Mutating a helical minibinder against a Ruminococcus LysM protein

The target is a LysM peptidoglycan-binding domain-containing protein from Ruminococcus.

Target sequence: MVTYTVRPGNTLYAIAQFFGTNPEEIAEANGLVPPYTIFPGQELLLPIEEIRSPRYYVVRPGDTILSIADRYGLELENILSLNKLENPNIIYPGQILRLTK

Starting binder, 82 residues: SKKKGMSEKEFQKFVQKYYKNGGSEKLIEEFIESIFATKEEQKQAMKEYKSFLKEFKKYAKTEDELELIIMSLILALYMQAQ

Here is the predicted structure of the unmutated complex.
């Protein structure tokens, strides 16, 4: 488990996105309930051993599914199946892709 | 927080605009104003964005990684507002 000390203005959603987990996993590990209130100085247990690929990814100009898969060490086929892409060669900047289950 | 939200098509247009205009903080402010309903929520969201960027830019060793951090924060705000 990795620990993170909450800083002023931090939210559970942004912490989760940065470390490659999700708010529900963090909440469960820390006994938090909705609305998942956190406070500066609070220490959160993150249910990860290291920073992981983000669960959701915003396509940037010049990205391909292959380049995204290579960046995060993911299998291209898994990204395709998670996103129901009609044409894997066509993605758009600002498109939101799911990278992990 | 008050949900105003943004469609996926609108979000795509914002990201494209962000990159076409060199990724300014002003565009982040406009984005936040468009997805949160109240000025109080908008100020809080901007504070959160700046706080995370300051904290997590230490993990970026390249400009590419810094852009990934910024896009992750924008996405987190987008999802929070939905």

The site combines an aromatic patch at target Phe18 and Phe19, a hydrophobic strand surface at Tyr56, Val58 and Ile96, and a basic edge at Arg60 and Arg71. The binder meets it with helices 1, 3 and 4. All structures and binding effects described here are computed, not measured. Each mutant is compared with the parent sequence, meaning the best design up to that point.

1. Phe52Tyr + Glu55Gln + Ala76Leu changes binder helices 3 and 4. Phe52 starts against target Asn10, Ala14 and Ile15, Glu55 grazes Tyr4 and Arg7, and Ala76 rests on Ala14. Predicted binding is stronger, and this becomes the parent sequence. Tyr52 now lies on target Tyr4 and hydrogen-bonds to the Thr5 backbone, Gln55 lies on Val2 and bonds to the Thr3 backbone, and Leu76 reaches Phe18. Polar anchoring along the strand and added hydrophobic burial may both contribute, but their effects cannot be separated.

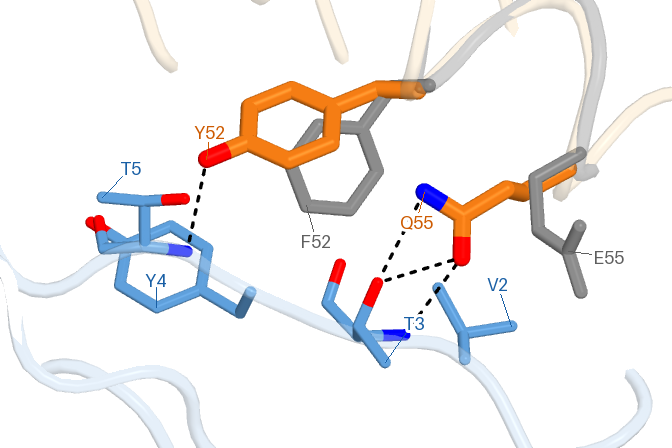
Phe52Tyr + Glu55Gln, with the old binder overlaid on the new pose, old side chains gray, new ones orange, and target Val2 through Thr5 blue. These views use one predicted model apiece and draw its polar contacts as dashes; the description keeps to bonds found in a majority of the models.

2. Phe11Tyr + Tyr19His + Met71Gln makes three binder residues more polar. Phe11 sits on target Val58 and Ile96, Tyr19 on Arg60 and Pro61, and Met71 on Val58 and Arg60. The combination is computed to be strongly unfavorable. The binder can no longer be placed reliably, so its new contacts are unknown. Burying polar groups around target Val58 is a plausible cost.

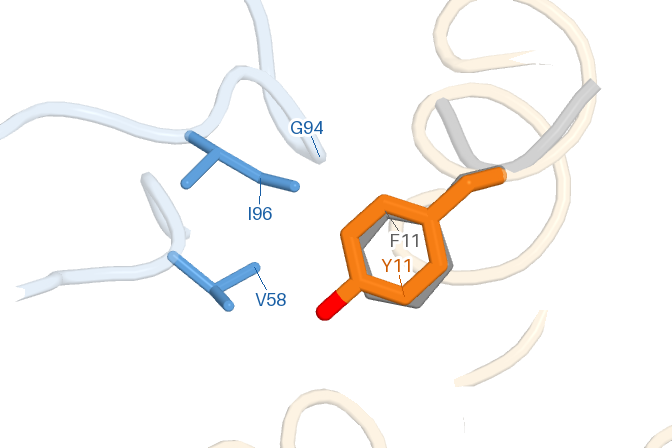
Phe11Tyr overlaid on the parent pose, with target Val58, Gly94 and Ile96.

3. In Gln55Lys + Leu75Ile + Leu76Phe, the replaced glutamine contacts target Val2 and the Thr3 backbone. Both leucines touch target Phe18, and Leu75 also reaches Tyr56, Val58 and Ile96. Predicted binding is much weaker, and no trustworthy arrangement emerges. A branched isoleucine or bulky ring may fit the hydrophobic center poorly, or lysine may forfeit the backbone bond.

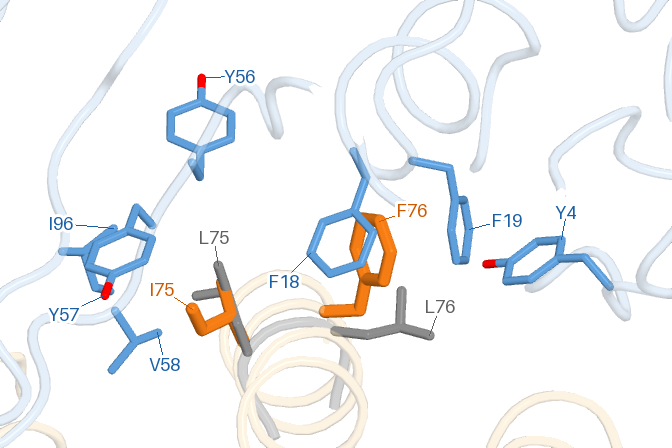
Leu75Ile + Leu76Phe overlaid on the parent pose, near target Phe18, Tyr56, Val58 and Ile96.

4. Leu68Asn replaces a helix 4 leucine lying against target Tyr57, Arg60 and Arg71. Predicted binding is essentially unchanged, and the parent sequence stays. Asn68 exchanges that packing for a hydrogen bond to target Tyr72, apparently an even trade at this polar edge.

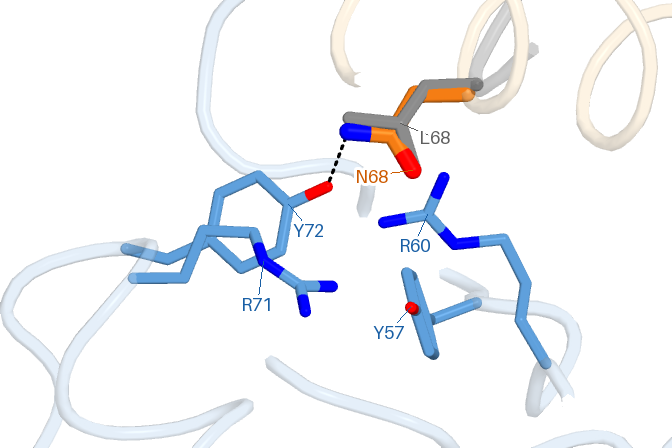
Leu68Asn among target Tyr57, Arg60, Arg71 and Tyr72.

5. Phe11Tyr alone adds a hydroxyl to the helix 1 ring that covers target Val58 and Ile96. This is expected to hurt severely, and the model finds no dependable placement. The hydroxyl probably lacks room or a hydrogen-bonding partner among those aliphatic side chains. This mutation could by itself account for mutant 2, though that does not clear the other changes made there.

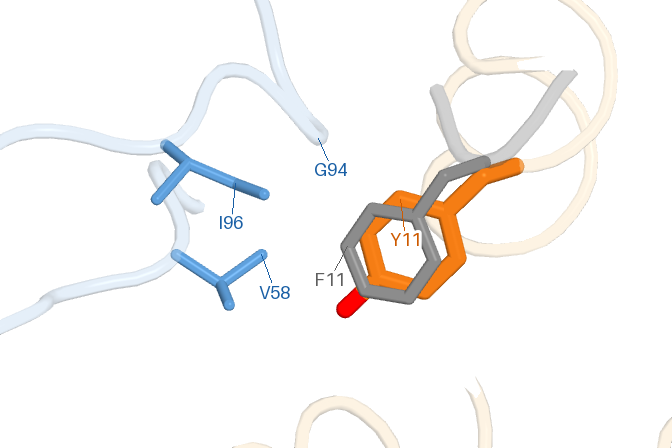
Phe11Tyr beside target Val58, Gly94 and Ile96.

6. Gln55Phe puts a ring where the binder's glutamine touches target Val2 and bonds to the Thr3 backbone. The modelled interface deteriorates. Phe55 settles on target Tyr4 and Phe19. Elsewhere, binder Tyr52 gains a bond to target Asn10 and binder Tyr59 reaches Val2, while binder Met71 leaves Arg60. The new contacts seemingly do not repay those lost, including a backbone bond that phenylalanine's side chain cannot make.

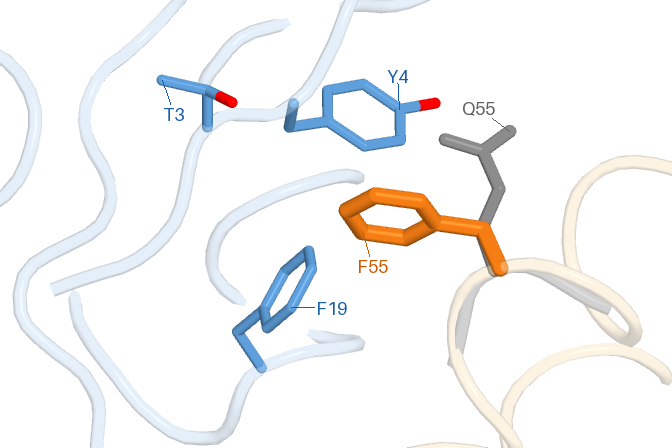
Gln55Phe with target Thr3, Tyr4 and Phe19, the old binder overlaid on the new pose.

7. Gln16Leu + Phe56Tyr + Leu68Asp spans all three contacting helices. Gln16 touches target Pro93 and bonds to its backbone, Phe56 lies among Val2, Phe19 and Ile48, and Leu68 meets Tyr57, Arg60 and Arg71. Together the mutations are computed to be highly unfavorable. Leu16 keeps the proline contact without the bond, Tyr56 has no lasting partner, and binder Met71 loses target Arg60. Asp68 forms a salt bridge with Arg60 and a hydrogen bond with target Tyr72, apparently too little compensation.

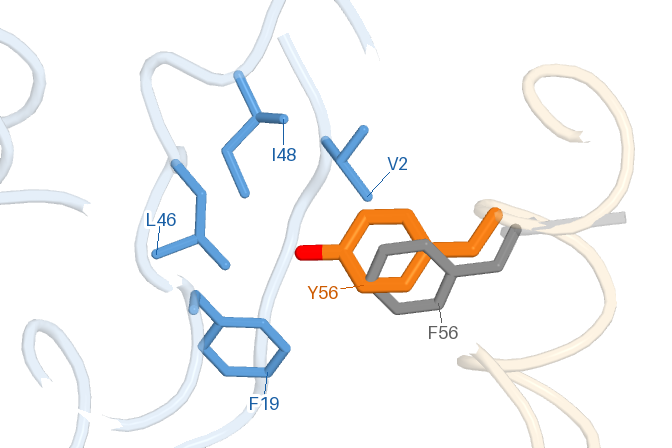
Phe56Tyr near target Val2, Phe19, Leu46 and Ile48.

8. Ser72Gly + Leu75Ile + Leu76Ala reshapes helix 4. Ser72 skims target Phe18 and Ile51, Leu75 bridges Phe18 and the strand surface, and Leu76 rests on Phe18. The modelled interface deteriorates sharply. Ile75 keeps the strand contacts but loses Phe18, which Ala76 still touches and Gly72 only brushes. Binder Gln12 and Met71 also lose target Gln95 and Arg60, respectively. Thinner coverage of Phe18 and a helix loosened by glycine are both plausible causes.

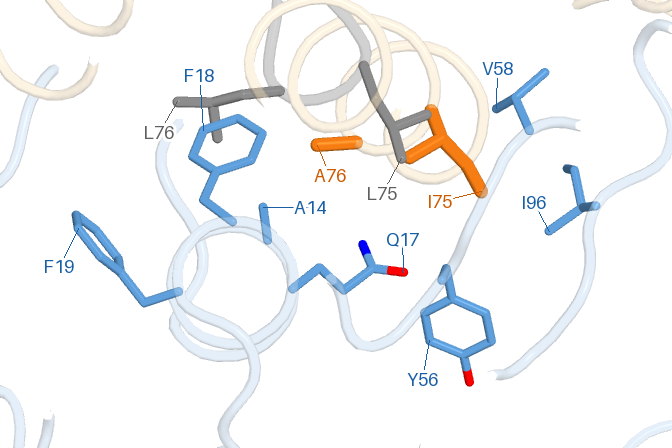
Leu75Ile + Leu76Ala with target Phe18, Phe19, Tyr56, Val58 and Ile96.

9. Tyr19Phe + Tyr52Ser + Gln80Tyr alters the binder's contacts with target Arg60 and Pro61, with Tyr4 and the Thr5 backbone, and with Arg7, respectively. The set is computed to be roughly neutral and is not kept. Phe19 retains both partners, suggesting that this packing needs no hydroxyl. Ser52 merely grazes target Asn10, and Tyr80 makes no persistent contact. Binder Tyr59 and Ile69 pick up target Phe18 and binder Leu76 picks up Gln17, perhaps offsetting the losses.

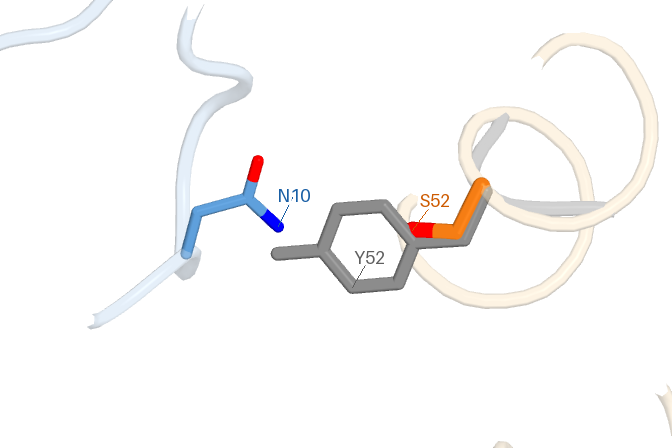
Tyr52Ser near target Asn10, the old binder overlaid on the new pose.

10. Ser24Asp adds a negative charge in a binder loop, at a position with no sustained target contact. It is expected to help and joins the parent sequence. Asp24 does not engage the target either, so contacts do not explain the gain. An effect on loop stability or overall charge is possible.

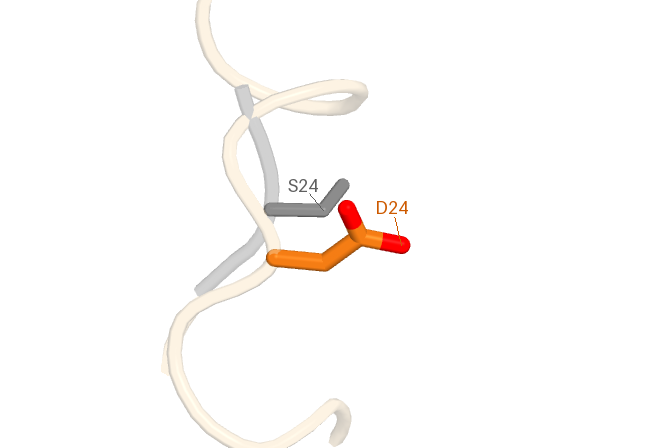
Ser24Asp, with no target residue close enough to draw.

11. Tyr52His substitutes a smaller ring for the one lying on target Tyr4 and bonding to the Thr5 backbone. Predicted binding is weaker. His52 keeps Tyr4 but loses the bond, probably for lack of reach, even as binder Tyr59 gains target Val2 and binder Leu73 and Leu76 gain Phe19. The bond appears useful, although mutant 9 suggests that its loss can be absorbed alongside other changes.

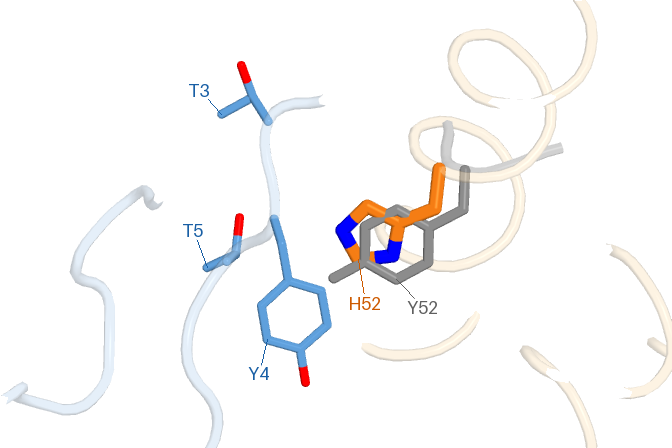
Tyr52His alongside target Thr3, Tyr4 and Thr5.

12. Phe56Leu trims a helix 3 residue that currently contacts target Val2, Phe19, Ile48, Glu50 and Ile51. The modelled interface holds about level, and the parent sequence keeps phenylalanine. Leu56 retains only Val2 and Ile48, which suggests that hydrophobic contact with these matters more than aromaticity.

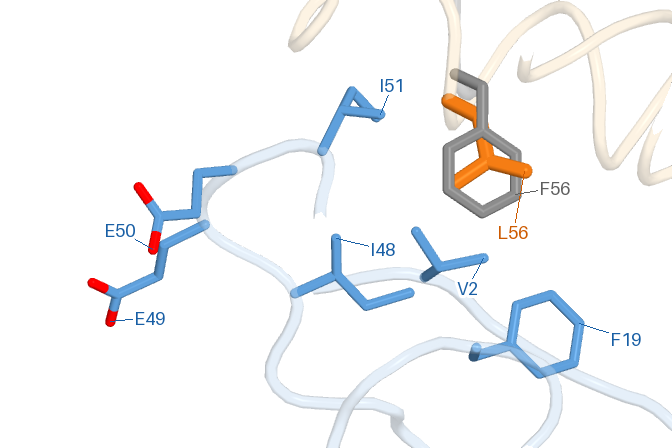
Phe56Leu with target Val2, Phe19 and Ile48 through Ile51.

13. Ser72Leu enlarges a small polar residue of helix 4 that scarcely reaches target Phe18 and Ile51. The mutation is computed to be favorable and is carried forward. Leu72 nestles against target Phe18 and Phe19, and binder Tyr59 gains target Ile48, while binder Glu48 loses a salt bridge to target Arg7. Filling the space beside two aromatic rings probably outweighs that ion pair.

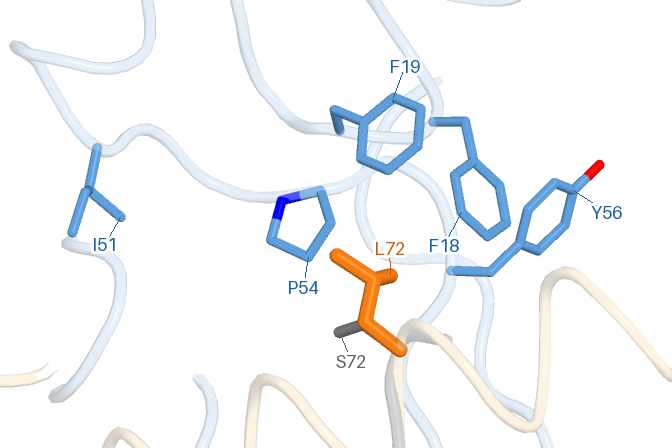
Ser72Leu facing target Phe18, Phe19, Ile51, Pro54 and Tyr56.

14. Gln16Val + Gln55Met + Leu68Lys replaces the glutamines bonded to the target backbone at Pro93 and Thr3, plus the leucine on Tyr57, Arg60 and Arg71. Predicted binding is far weaker. The binder shifts and both bonds disappear. Val16 only brushes Pro93, Met55 moves to target Tyr4 and Arg7, and Lys68 skims Arg60 and Tyr72. Binder Tyr52 loses its strand contacts and Phe56 loses target Val2, though Leu76 gains target Tyr13. Missing anchors and repulsion between lysine and the arginines may both contribute.

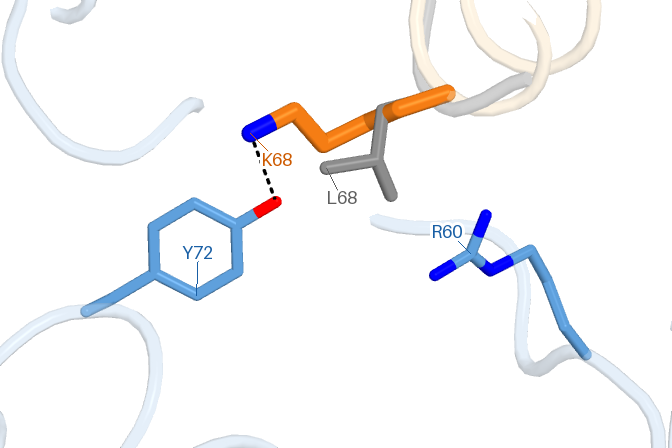
Leu68Lys near target Arg60 and Tyr72, the old binder overlaid on the new pose.

15. Met71Lys introduces a positive charge where helix 4 presses on target Val58 and Arg60. The change is expected to hurt greatly, and it leaves the bound geometry uncertain. Lysine resembles methionine in length, but its charge would presumably be partly buried beside a valine and repelled by the arginine.

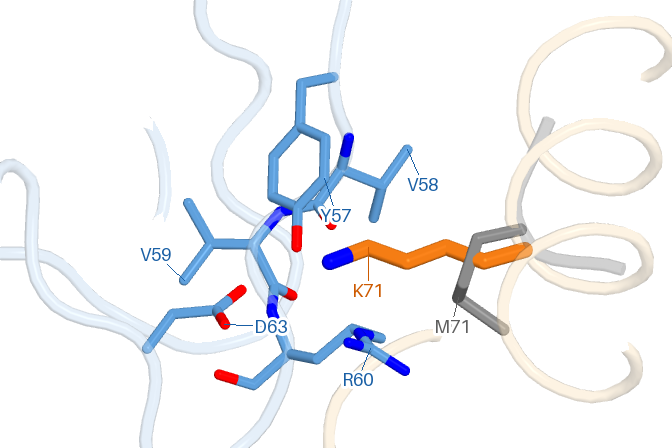
Met71Lys overlaid on the parent pose, with target Tyr57 through Arg60 and Asp63.

16. Tyr19Leu + Leu68Tyr + Leu75Val redistributes bulk. Tyr19 covers target Arg60 and Pro61, Leu68 meets Tyr57, Arg60 and Arg71, and Leu75 touches Phe18, Tyr56, Val58 and Ile96. This mutant is computed to be unfavorable. Val75 keeps its partners, but Leu19 retains only Pro61 and Tyr68 only Tyr57, while binder Met79 trades target Phe18 for Ile96. Target Arg60 also loses binder Met71 while gaining packing from Glu67, so poorer enclosure of that arginine is one possible cause.

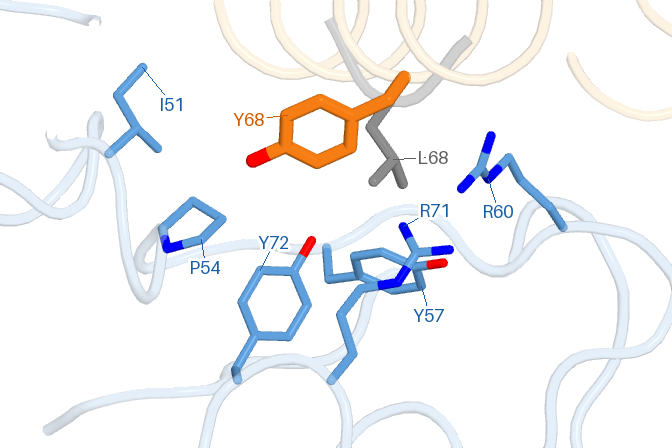
Leu68Tyr among target Tyr57, Arg60, Arg71 and Tyr72.

The best design overall is mutant 13, which carries Ser24Asp + Phe52Tyr + Glu55Gln + Ser72Leu + Ala76Leu. Its predicted binding is far stronger than that of the starting binder, and its interface is modelled with confidence.

Final sequence: SKKKGMSEKEFQKFVQKYYKNGGDEKLIEEFIESIFATKEEQKQAMKEYKSYLKQFKKYAKTEDELELIIMLLILLLYMQAQ

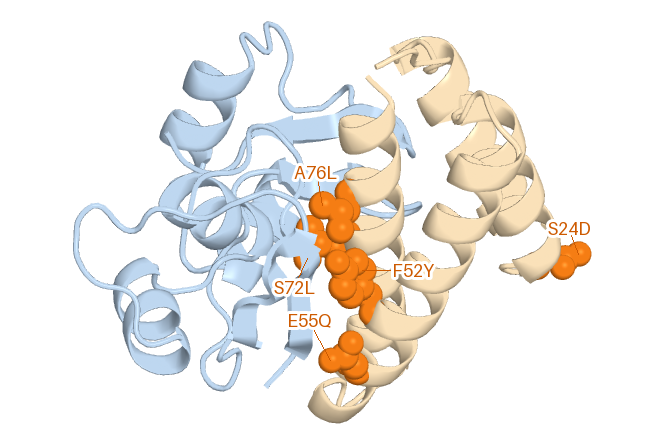
The final complex, with the target pale blue, the binder pale orange and side chains that differ from the start as orange spheres.

The predictions favor a continuous hydrophobic face on the binder. Phe11, Met71 and Leu75 cover the strand surface around target Val58, while Leu72 and Leu76 extend that face over the aromatic patch. Binder position 56 accepts phenylalanine or leucine against target Val2 and Ile48.

Around this core, they favor side chains that can hydrogen-bond to the target backbone: Gln16 to Pro93, Tyr52 to Thr5 and Gln55 to Thr3, although Gln16 is never mutated alone. At the basic edge, binder Asp64 and Glu67 supply salt bridges whose worth is untested, position 19 keeps its packing with either tyrosine or phenylalanine, and position 68 takes leucine or asparagine. Aspartate is preferred to serine at loop position 24, without any steady target contact.

The predictions argue most clearly against a hydroxyl on binder Phe11 and a positive charge at position 71, and less strongly against histidine at 52 or phenylalanine at 55. Shrinking or reshaping the leucines at 75 and 76 also looks risky, though that evidence comes only from combined mutations.